Substitutions in a nanobody directed at a bacterial ABM domain-containing protein

A site built from both helix and strand poses a mixed chemical problem. On this bacterial ABM domain-containing protein, aromatic and aliphatic side chains lay among charged residues and accessible backbone groups. A binder had to cover the nonpolar surface while supplying hydrogen-bond partners to the polar groups that it screened from water. All structures and binding outcomes described here were predicted by computer, and none was measured.

Target sequence: MVGCSQSYVVNGAGYLLQYTSTMSYIVHVTAVVKGDLERIEALINDYRYNCLQNQPGMKSFFVCRSLDQPNVFLYTQVFKDADAHKVHIEGDDPKTFFAKMEAENFHFQGRWMAGQEIDSVPSGHLLN

Starting nanobody sequence: QVQLVESGGGLVQPGRSLRLSCAASGYDNNFIYAAWYRQAPGKQRELVASILIGGSTNYADSVKGRFTISRDNGKNTVYLQMNSLKPEDTAVYYCNVEIRGYWGQGTQVTVSS

Computed backbone of the complex, before any changes:
């Protein structure tokens, strides 16, 4: 379990109650493309839709075109944890998307960075 | 700044094996897509195999069952295991990282008796 903060609470009977928060695993991709931009956008939208329908561990998938470079797509994928990201990269949704880009002879240069969401809820505050 | 170094080509007899390697530098994280292409004299460069960061693969019909693409994400390296080599596999093999993005300089594979 990656990015999980552990905290717990003790009730009035002295029992230790434990709850966990999961810090999201977040991926940013800058994708430089070449080809029919409207068709590529449609493929990326299908990819986004399929990911969100098929992967309960994907919390969000945002896609936009760069304001300065129309052949650049920026997308952000938010996973509940690193295991959900692993399920995504090993799954059929990226396979289908890249197979379509390959078959249509489109160019796709994807550079990615990953990070762990900064926890906005302090750990351990429920201990008595 | 992305740089690709291919290795593993050579001259072999039909029926033998070779393993190609392509090491990528200039990435903070591993590349999402990689492929091997080949180009025989007088022919167009053609896709041989591709692989995604998560391990999903695709193969040209002419190499299915004989070639295996694989990757080591910890080393930013992609491999092509070529078994049961035939004279028609003779070509320059090119590593490609990102769909048609970055290309290596190629490694020669020659299969002849």
């Amino acid at each position: 379990m990656v990015g999980c903060s552990q905290s717990y609470v003790v009730n009035g009977a002295g029992y230790l109650l434990q709850y966990t928060s999961t810090m999201s695993y977040i991926v940013h991709v800058t994708a430089v493309v070449k080809g029919d931009l409207e068709r590529i956008e449609a493929l990326i939208n299908d990819y986004r839709y399929n990911c969100l329908q098929n992967q309960p561990g994907m919390k969000s998938f945002f896609v936009c075109r760069s304001l300065d470079q129309p052949n650049v797509f920026l997308y952000t994928q938010v996973f509940k944890d690193a295991d959900a990201h692993k399920v995504h990269i090993e799954g059929d949704d990226p396979k289908t998307f890249f197979a379509k880009m390959e078959a249509e002879n489109f160019h796709f240069q994807g550079r990615w960075m990953a990070g762990q969401e900064i926890d906005s809820v302090p750990s351990g505050h429920l201990l008595n | 700044q992305v740089q690709l170094v291919e290795s593993g080509g050579g001259l072999v007899q039909p029926g033998r094996s070779l393993r190609l390697s392509c090491a990528a530098s200039g990435y903070d994280n591993n590349f999402i897509y990689a492929a091997w292409y080949r180009q025989a004299p007088g022919k167009q460069r053609e896709l041989v195999a591709s692989i995604l960061i998560g391990g999903s693969t695709n193969y040209a019909d002419s190499v299915k069952g004989r070639f295996t693409i694989s990757r080591d994400n910890g080393k930013n390296t992609v491999y092509l295991q070529m078994n049961s080599l035939k004279p028609e596999d003779t070509a320059v093999y090119y590593c490609n990282v990102e769909i048609r993005g970055y290309w290596g300089q190629g490694t020669q594979v020659t299969v002849s008796s």

Residues are numbered sequentially along each chain, without an antibody numbering scheme. The 113-residue nanobody met the target through its binding loops, CDR1, CDR2 and CDR3, and a little of its framework. Each trial made one substitution in the running best, initially the starting design.

Trial 1. Binder Ser56, which lay in CDR2 against target Lys95, was changed to Lys. The variant showed much poorer predicted binding and was discarded. It could not be placed reliably on the target, so its contacts were unknown. A longer side chain may have been hard to accommodate, and a positive charge beside the target lysine could have added repulsion.

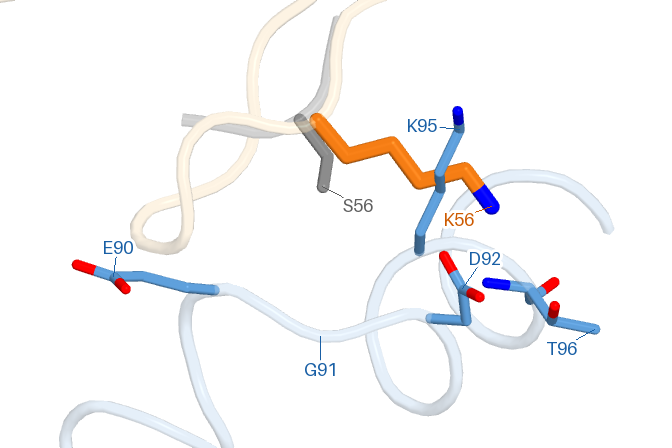
Ser56 to Lys is overlaid on the earlier pose near target Glu90, Asp92 and Lys95, with the old side chain gray, the new one orange and target residues blue. Dashes in these pictures mark polar contacts in a single prediction; a bond that most other predictions lack is treated as absent in the text.

Trial 2. In CDR1, binder Asn29 rested against target Trp112 and hydrogen-bonded to its backbone. When it was changed to Lys, predicted engagement with the target faded sharply, and Asn was retained. No dependable structure of the complex emerged. A long, flexible amine was probably a poor substitute for a short amide that reached the target backbone directly.

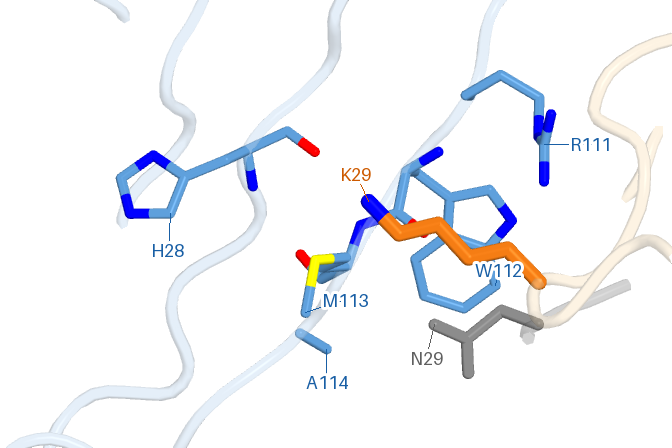
Asn29 to Lys is overlaid on the earlier pose near target Arg111, Trp112 and Met113.

Trial 3. Binder Tyr33 in CDR1 was changed to Ile. The tyrosine had touched target Phe98 and Glu102 and formed a hydrogen bond to the glutamate. Carrying Ile, the modelled complex appeared far less stable than the running best, and the substitution was dropped. Its geometry was uncertain, but isoleucine has neither a flat ring nor a hydroxyl, and it plausibly left the target carboxylate short of a partner.

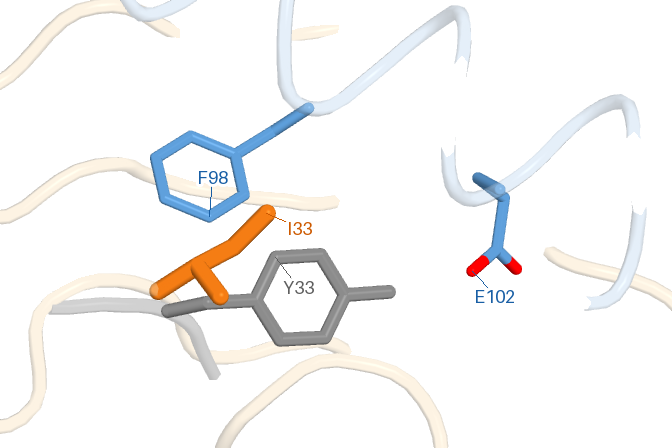
Tyr33 to Ile is shown with target Phe98 and Glu102.

Trial 4. Binder Asn29, the CDR1 partner of the target Trp112 backbone, was changed to Tyr. This substitution was predicted to weaken binding and was not kept. The ring lay against target Arg111, and the position lost its contacts with Trp112. Binder Tyr27 also left that arginine, while binder Asp28 formed a salt bridge to it. The new interactions apparently did not repay the loss of the original ones.

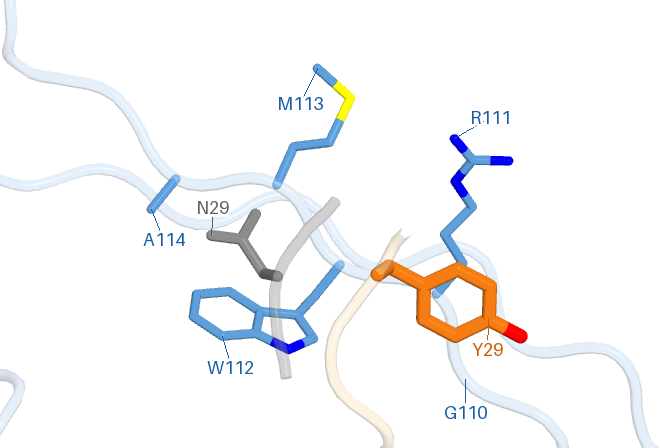
Asn29 to Tyr is shown beside the target segment from Gly110 to Ala114.

Trial 5. Binder Tyr33, which contacted target Phe98 and Glu102, was changed to Arg. By prediction, this variant might well bind less tightly than the running best, so Tyr stayed. Arginine can pair with glutamate, but no trustworthy arrangement was obtained to show such a pair. Complementary charge seemed insufficient to replace the shape and hydrogen bonding of the tyrosine.

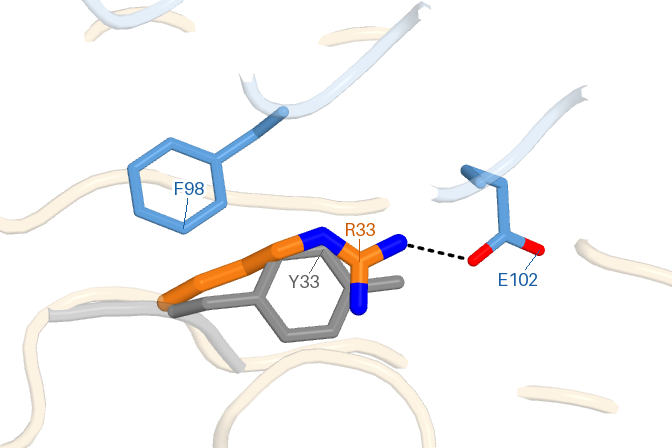
Tyr33 to Arg is shown with target Phe98 and Glu102.

Trial 6. Binder Tyr33 was changed to Gln, putting an amide in place of the phenol that had met target Phe98 and Glu102. The computed result was a loss for binding, and the running best stood. The variant's position on the target was unresolved. Since glutamine can also donate a hydrogen bond, the result suggested that the ring mattered too, perhaps by holding the donor in place.

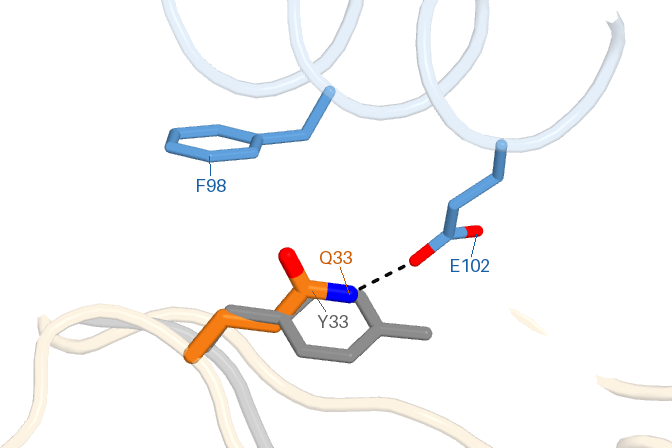
Tyr33 to Gln is shown with target Phe98 and Glu102.

Trial 7. Binder Ser56, the CDR2 neighbour of target Lys95, was changed to Asn. The variant showed much poorer binding in the prediction and was set aside, with no reliable contacts to inspect. Neutral Asn and charged Lys had both fared badly, so repulsion alone could not explain this position. A need for a small side chain was the simpler inference.

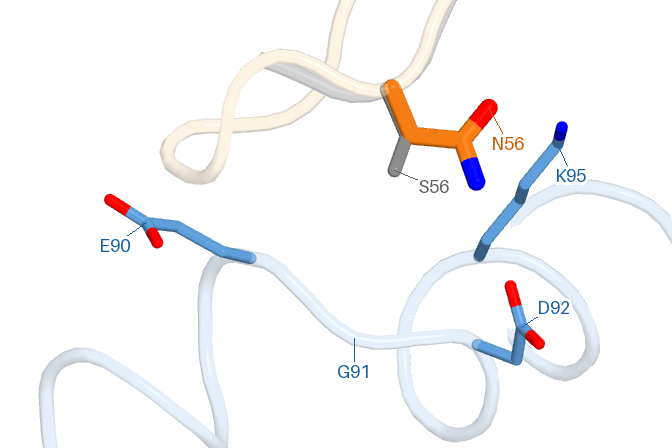
Ser56 to Asn is overlaid on the earlier pose near target Glu90, Gly91, Asp92 and Lys95.

Trial 8. Binder Asn29 was changed to Gly, removing the side chain that bonded to the backbone of target Trp112. Modelled engagement likely faded, and the substitution was rejected. Although the binding geometry remained unclear, glycine could hardly have caused crowding. The results for Lys, Tyr and Gly together pointed to a specific role for the asparagine amide.

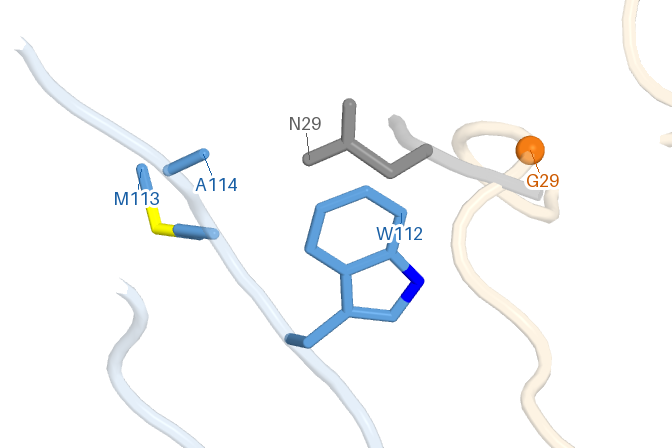
Asn29 to Gly is overlaid on the earlier pose near target Trp112, Met113 and Ala114.

Trial 9. Binder Tyr33, which lay against target Phe98 and bonded to Glu102, was changed to Met. With this substitution, the predicted complex appeared far less stable than the running best, and Tyr again remained. No well-defined binding mode was found. Nonpolar Ile and Met had cost more than polar Arg and Gln, consistent with a need for a donor near the glutamate, best supplied here by tyrosine.

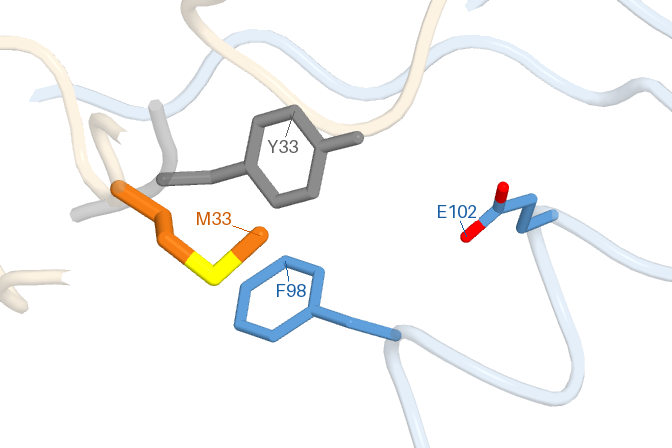
Tyr33 to Met is shown with target Phe98 and Glu102.

Trial 10. Binder Ser50 in CDR2, another hydrogen-bond partner of target Glu102, was changed to Asn. The substitution was predicted to weaken binding greatly and was discarded. The new contacts could not be established. Binder Tyr33, Leu47 and Asn58 had also gathered around this glutamate, so there may have been room for a hydroxyl but not for a larger amide.

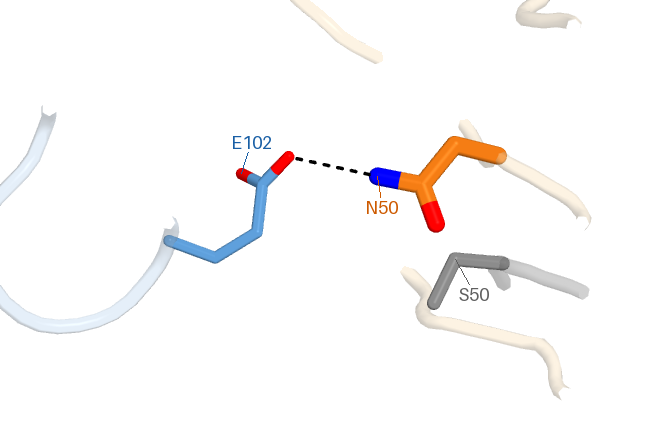
Ser50 to Asn is shown with target Glu102.

Trial 11. Binder Asn30 in CDR1, whose backbone hydrogen-bonded to target Trp112, was changed to Pro. The calculation indicated that this variant might well bind far more tightly, and it became the running best. Proline preserved the backbone bond and added packing against the tryptophan, while binder Tyr33 lost contact with target Phe98. The gain may have come from the added nonpolar contact, or from proline restricting the loop to a shape suited to binding.

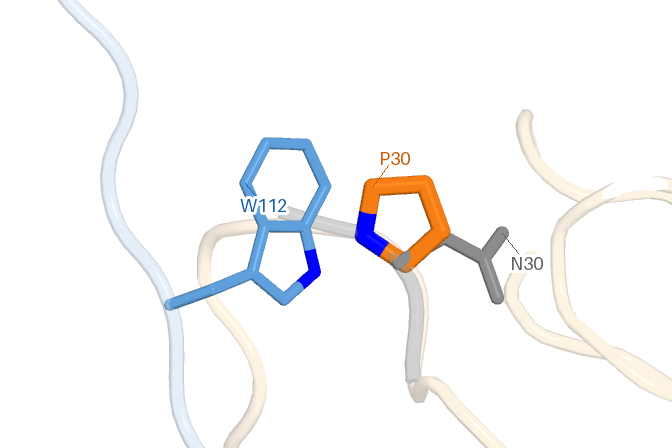
Asn30 to Pro is shown with target Trp112.

Trial 12. In the design carrying Pro30, binder Arg100 of CDR3 was changed to Asn. The arginine had touched target Asn105 and His107, bonding to the former through its side chain and the latter through its backbone. The prediction amounted to a gain for binding, and Asn100 was carried forward. It maintained those hydrogen bonds and the packing against His107, and added bonds to the backbone of target Asn105 and Phe106. The shorter amide probably matched this target loop more closely.

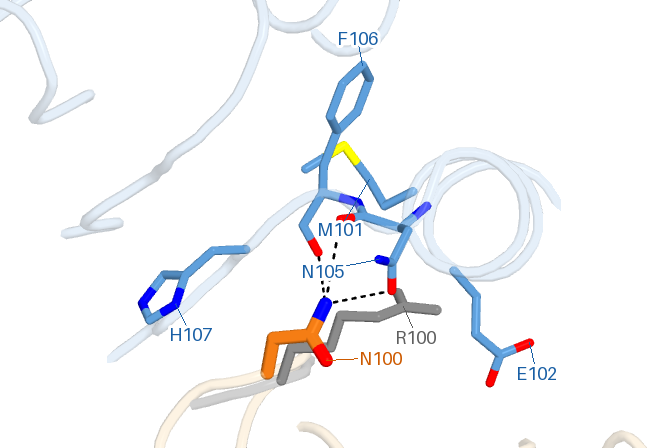
Arg100 to Asn is shown with target residues including Asn105, Phe106 and His107.

Trial 13. Binder Leu52 in CDR2, then in contact with target Lys95 and Phe98, was changed to Met. The variant showed poorer computed binding and was not adopted. Methionine touched the same residues and target Pro94, but the surroundings rearranged. Binder Ser50 and Asn58 lost their hydrogen bonds to target Glu102, binder Tyr37 gained one, and binder Tyr33 shifted its packing from that glutamate to Phe98. Disturbing this polar network may have outweighed the extra nonpolar contact.

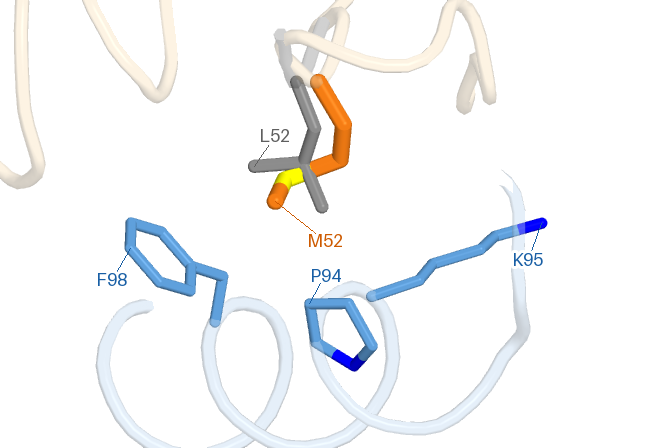
Leu52 to Met is shown with target Pro94, Lys95 and Phe98.

Trial 14. Binder Ile53 in CDR2, nestled against target Ile89 and Trp112, was changed to Phe. Predicted engagement fell steeply, and Ile was retained. Phenylalanine touched the same target residues, and binder Tyr33 regained contact with target Phe98, so the contacts did not explain the loss. One possibility was that a broad, rigid ring fitted this space less well than a compact branched chain.

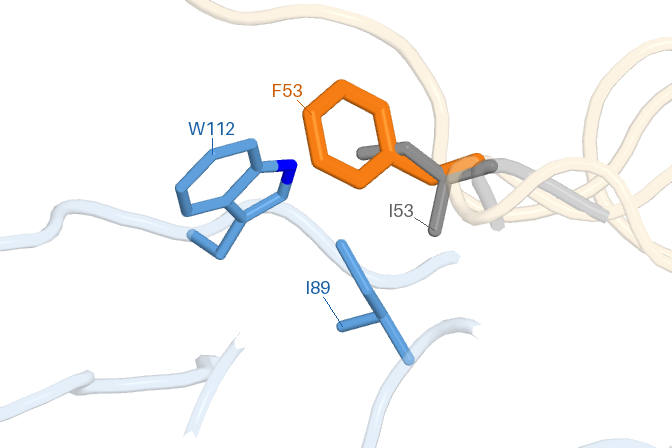
Ile53 to Phe is shown with target Ile89 and Trp112.

Trial 15. Binder Gly101 in CDR3, which only grazed target His107, was changed to Thr. Carrying this substitution, the modelled complex appeared more stable, and Thr101 joined Pro30 and Asn100 in the running best. The new side chain settled against target Gln109. It probably supplied surface that glycine lacked, and its branched shape may also have steadied the loop beside the target strand.

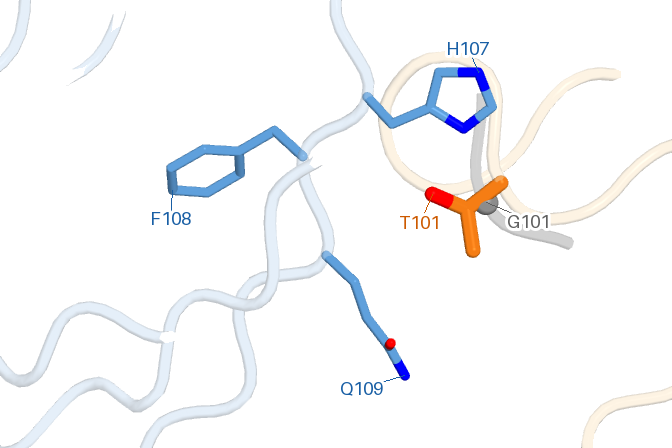
Gly101 to Thr is shown with target His107, Phe108 and Gln109.

Trial 16. Binder Phe31 in CDR1, which had no persistent contact with the target, was changed to Pro. The substitution was predicted to strengthen binding and was kept. Proline made no lasting contact either. Elsewhere, binder Ile99 gained packing against target Glu102, and binder Pro30 lost its packing against target Trp112. The benefit was presumably indirect, perhaps arising from the shape or stiffness of CDR1.

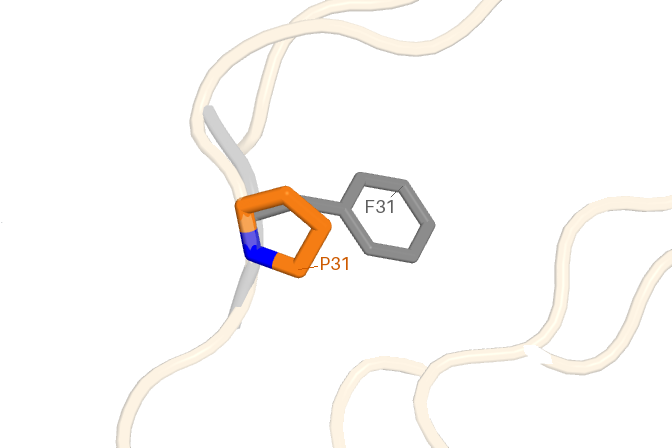
Phe31 to Pro is shown with no target residue near enough to be drawn.

Trial 17. Binder Tyr102 in CDR3, which both touched and hydrogen-bonded to target Gln109, was changed to Glu. As modelled, the variant might well bind less tightly than the running best, and it was dropped. The glutamate found no steady partner, and the nanobody shifted. Binder Glu98 lost its contacts with target Gln109 and the Gly110 backbone, and binder Leu52 left target Lys95. Binder Ile32 gained contacts with target Val29 and Gln109, as did binder Tyr33 with target Phe98. The original tyrosine had probably helped to hold CDR3 in position along the strand.

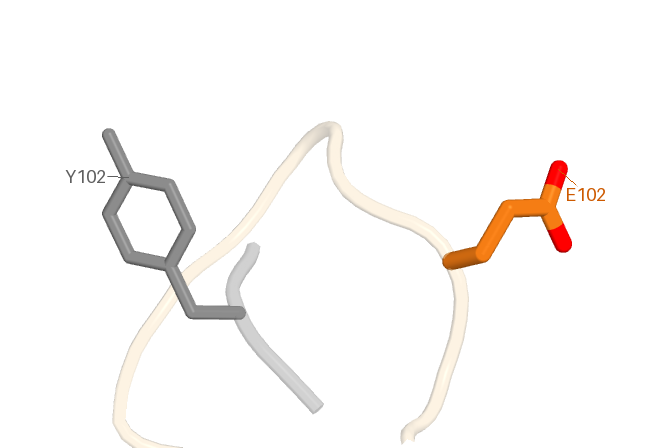
Tyr102 to Glu is shown with the old binder overlaid on the new pose and no target residue near enough to be drawn.

Trial 18. Binder Ile99 in CDR3 was changed to Val. The isoleucine had contacted target Phe98, Met101, Glu102 and Phe108, and its backbone had hydrogen-bonded to that of Phe108. The substitution was essentially neutral for predicted binding, and the running best kept Ile. Valine preserved the backbone bond and the aromatic contacts but no longer reached Met101 or Glu102. Meanwhile, binder Tyr33 touched target Phe98, and binder Ser56 bonded to the backbone of target Glu90. Either these gains compensated or the lost contacts had contributed little.

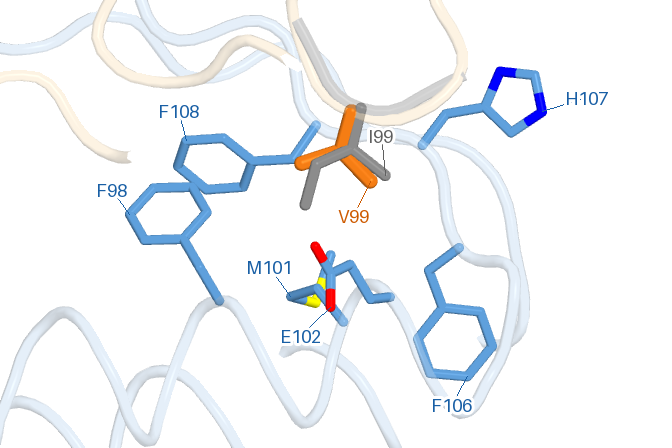
Ile99 to Val is shown with target residues including Phe98, Met101, Glu102 and Phe108.

The best design overall combined Asn30 to Pro, Phe31 to Pro, Arg100 to Asn and Gly101 to Thr. It was predicted to bind far better than the starting nanobody, and its interface was modelled with confidence.

Final nanobody sequence: QVQLVESGGGLVQPGRSLRLSCAASGYDNPPIYAAWYRQAPGKQRELVASILIGGSTNYADSVKGRFTISRDNGKNTVYLQMNSLKPEDTAVYYCNVEINTYWGQGTQVTVSS

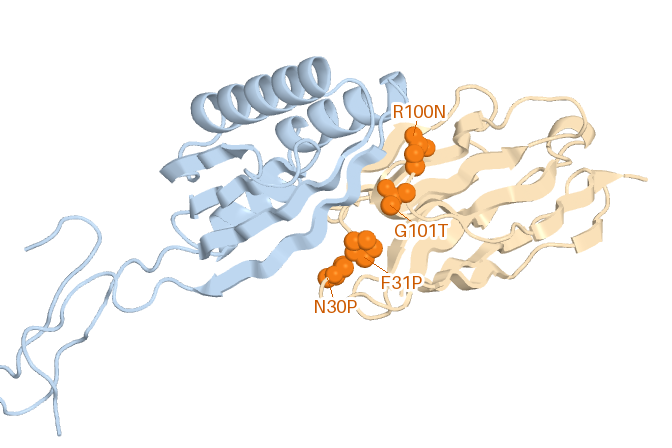
The final complex is shown with the target pale blue, the binder pale orange and the side chains that differ from the start as orange spheres.

The predictions favored a binder that hydrogen-bonded along the target strand and its adjoining loop. Binder Asn29, Glu98, Ile99 and Asn100 reached the backbone of target Trp112, Gly110, Phe108 and Phe106, respectively, with short amides preferred at positions 29 and 100. Binder Thr101 and Tyr102 covered target Gln109, while binder Tyr27 lay against target Arg111 and binder Glu98 formed a salt bridge to it. Prolines were favored at binder positions 30 and 31, probably for their effect on loop shape.

On the helical side, the favored arrangement surrounded target Glu102 with hydrogen-bond donors from binder Tyr33, Ser50 and Asn58. Branched aliphatic side chains at binder positions 32, 52, 53 and 99 covered the nonpolar surface around target Ile89, Phe98, Phe108 and Trp112, with Ile and Val about equally acceptable at 99. Among the substitutions tried, the predictions argued against enlarging binder Ser50 or Ser56, replacing Asn29, Tyr33 or Tyr102, and exchanging Leu52 or Ile53 for a longer or bulkier nonpolar residue.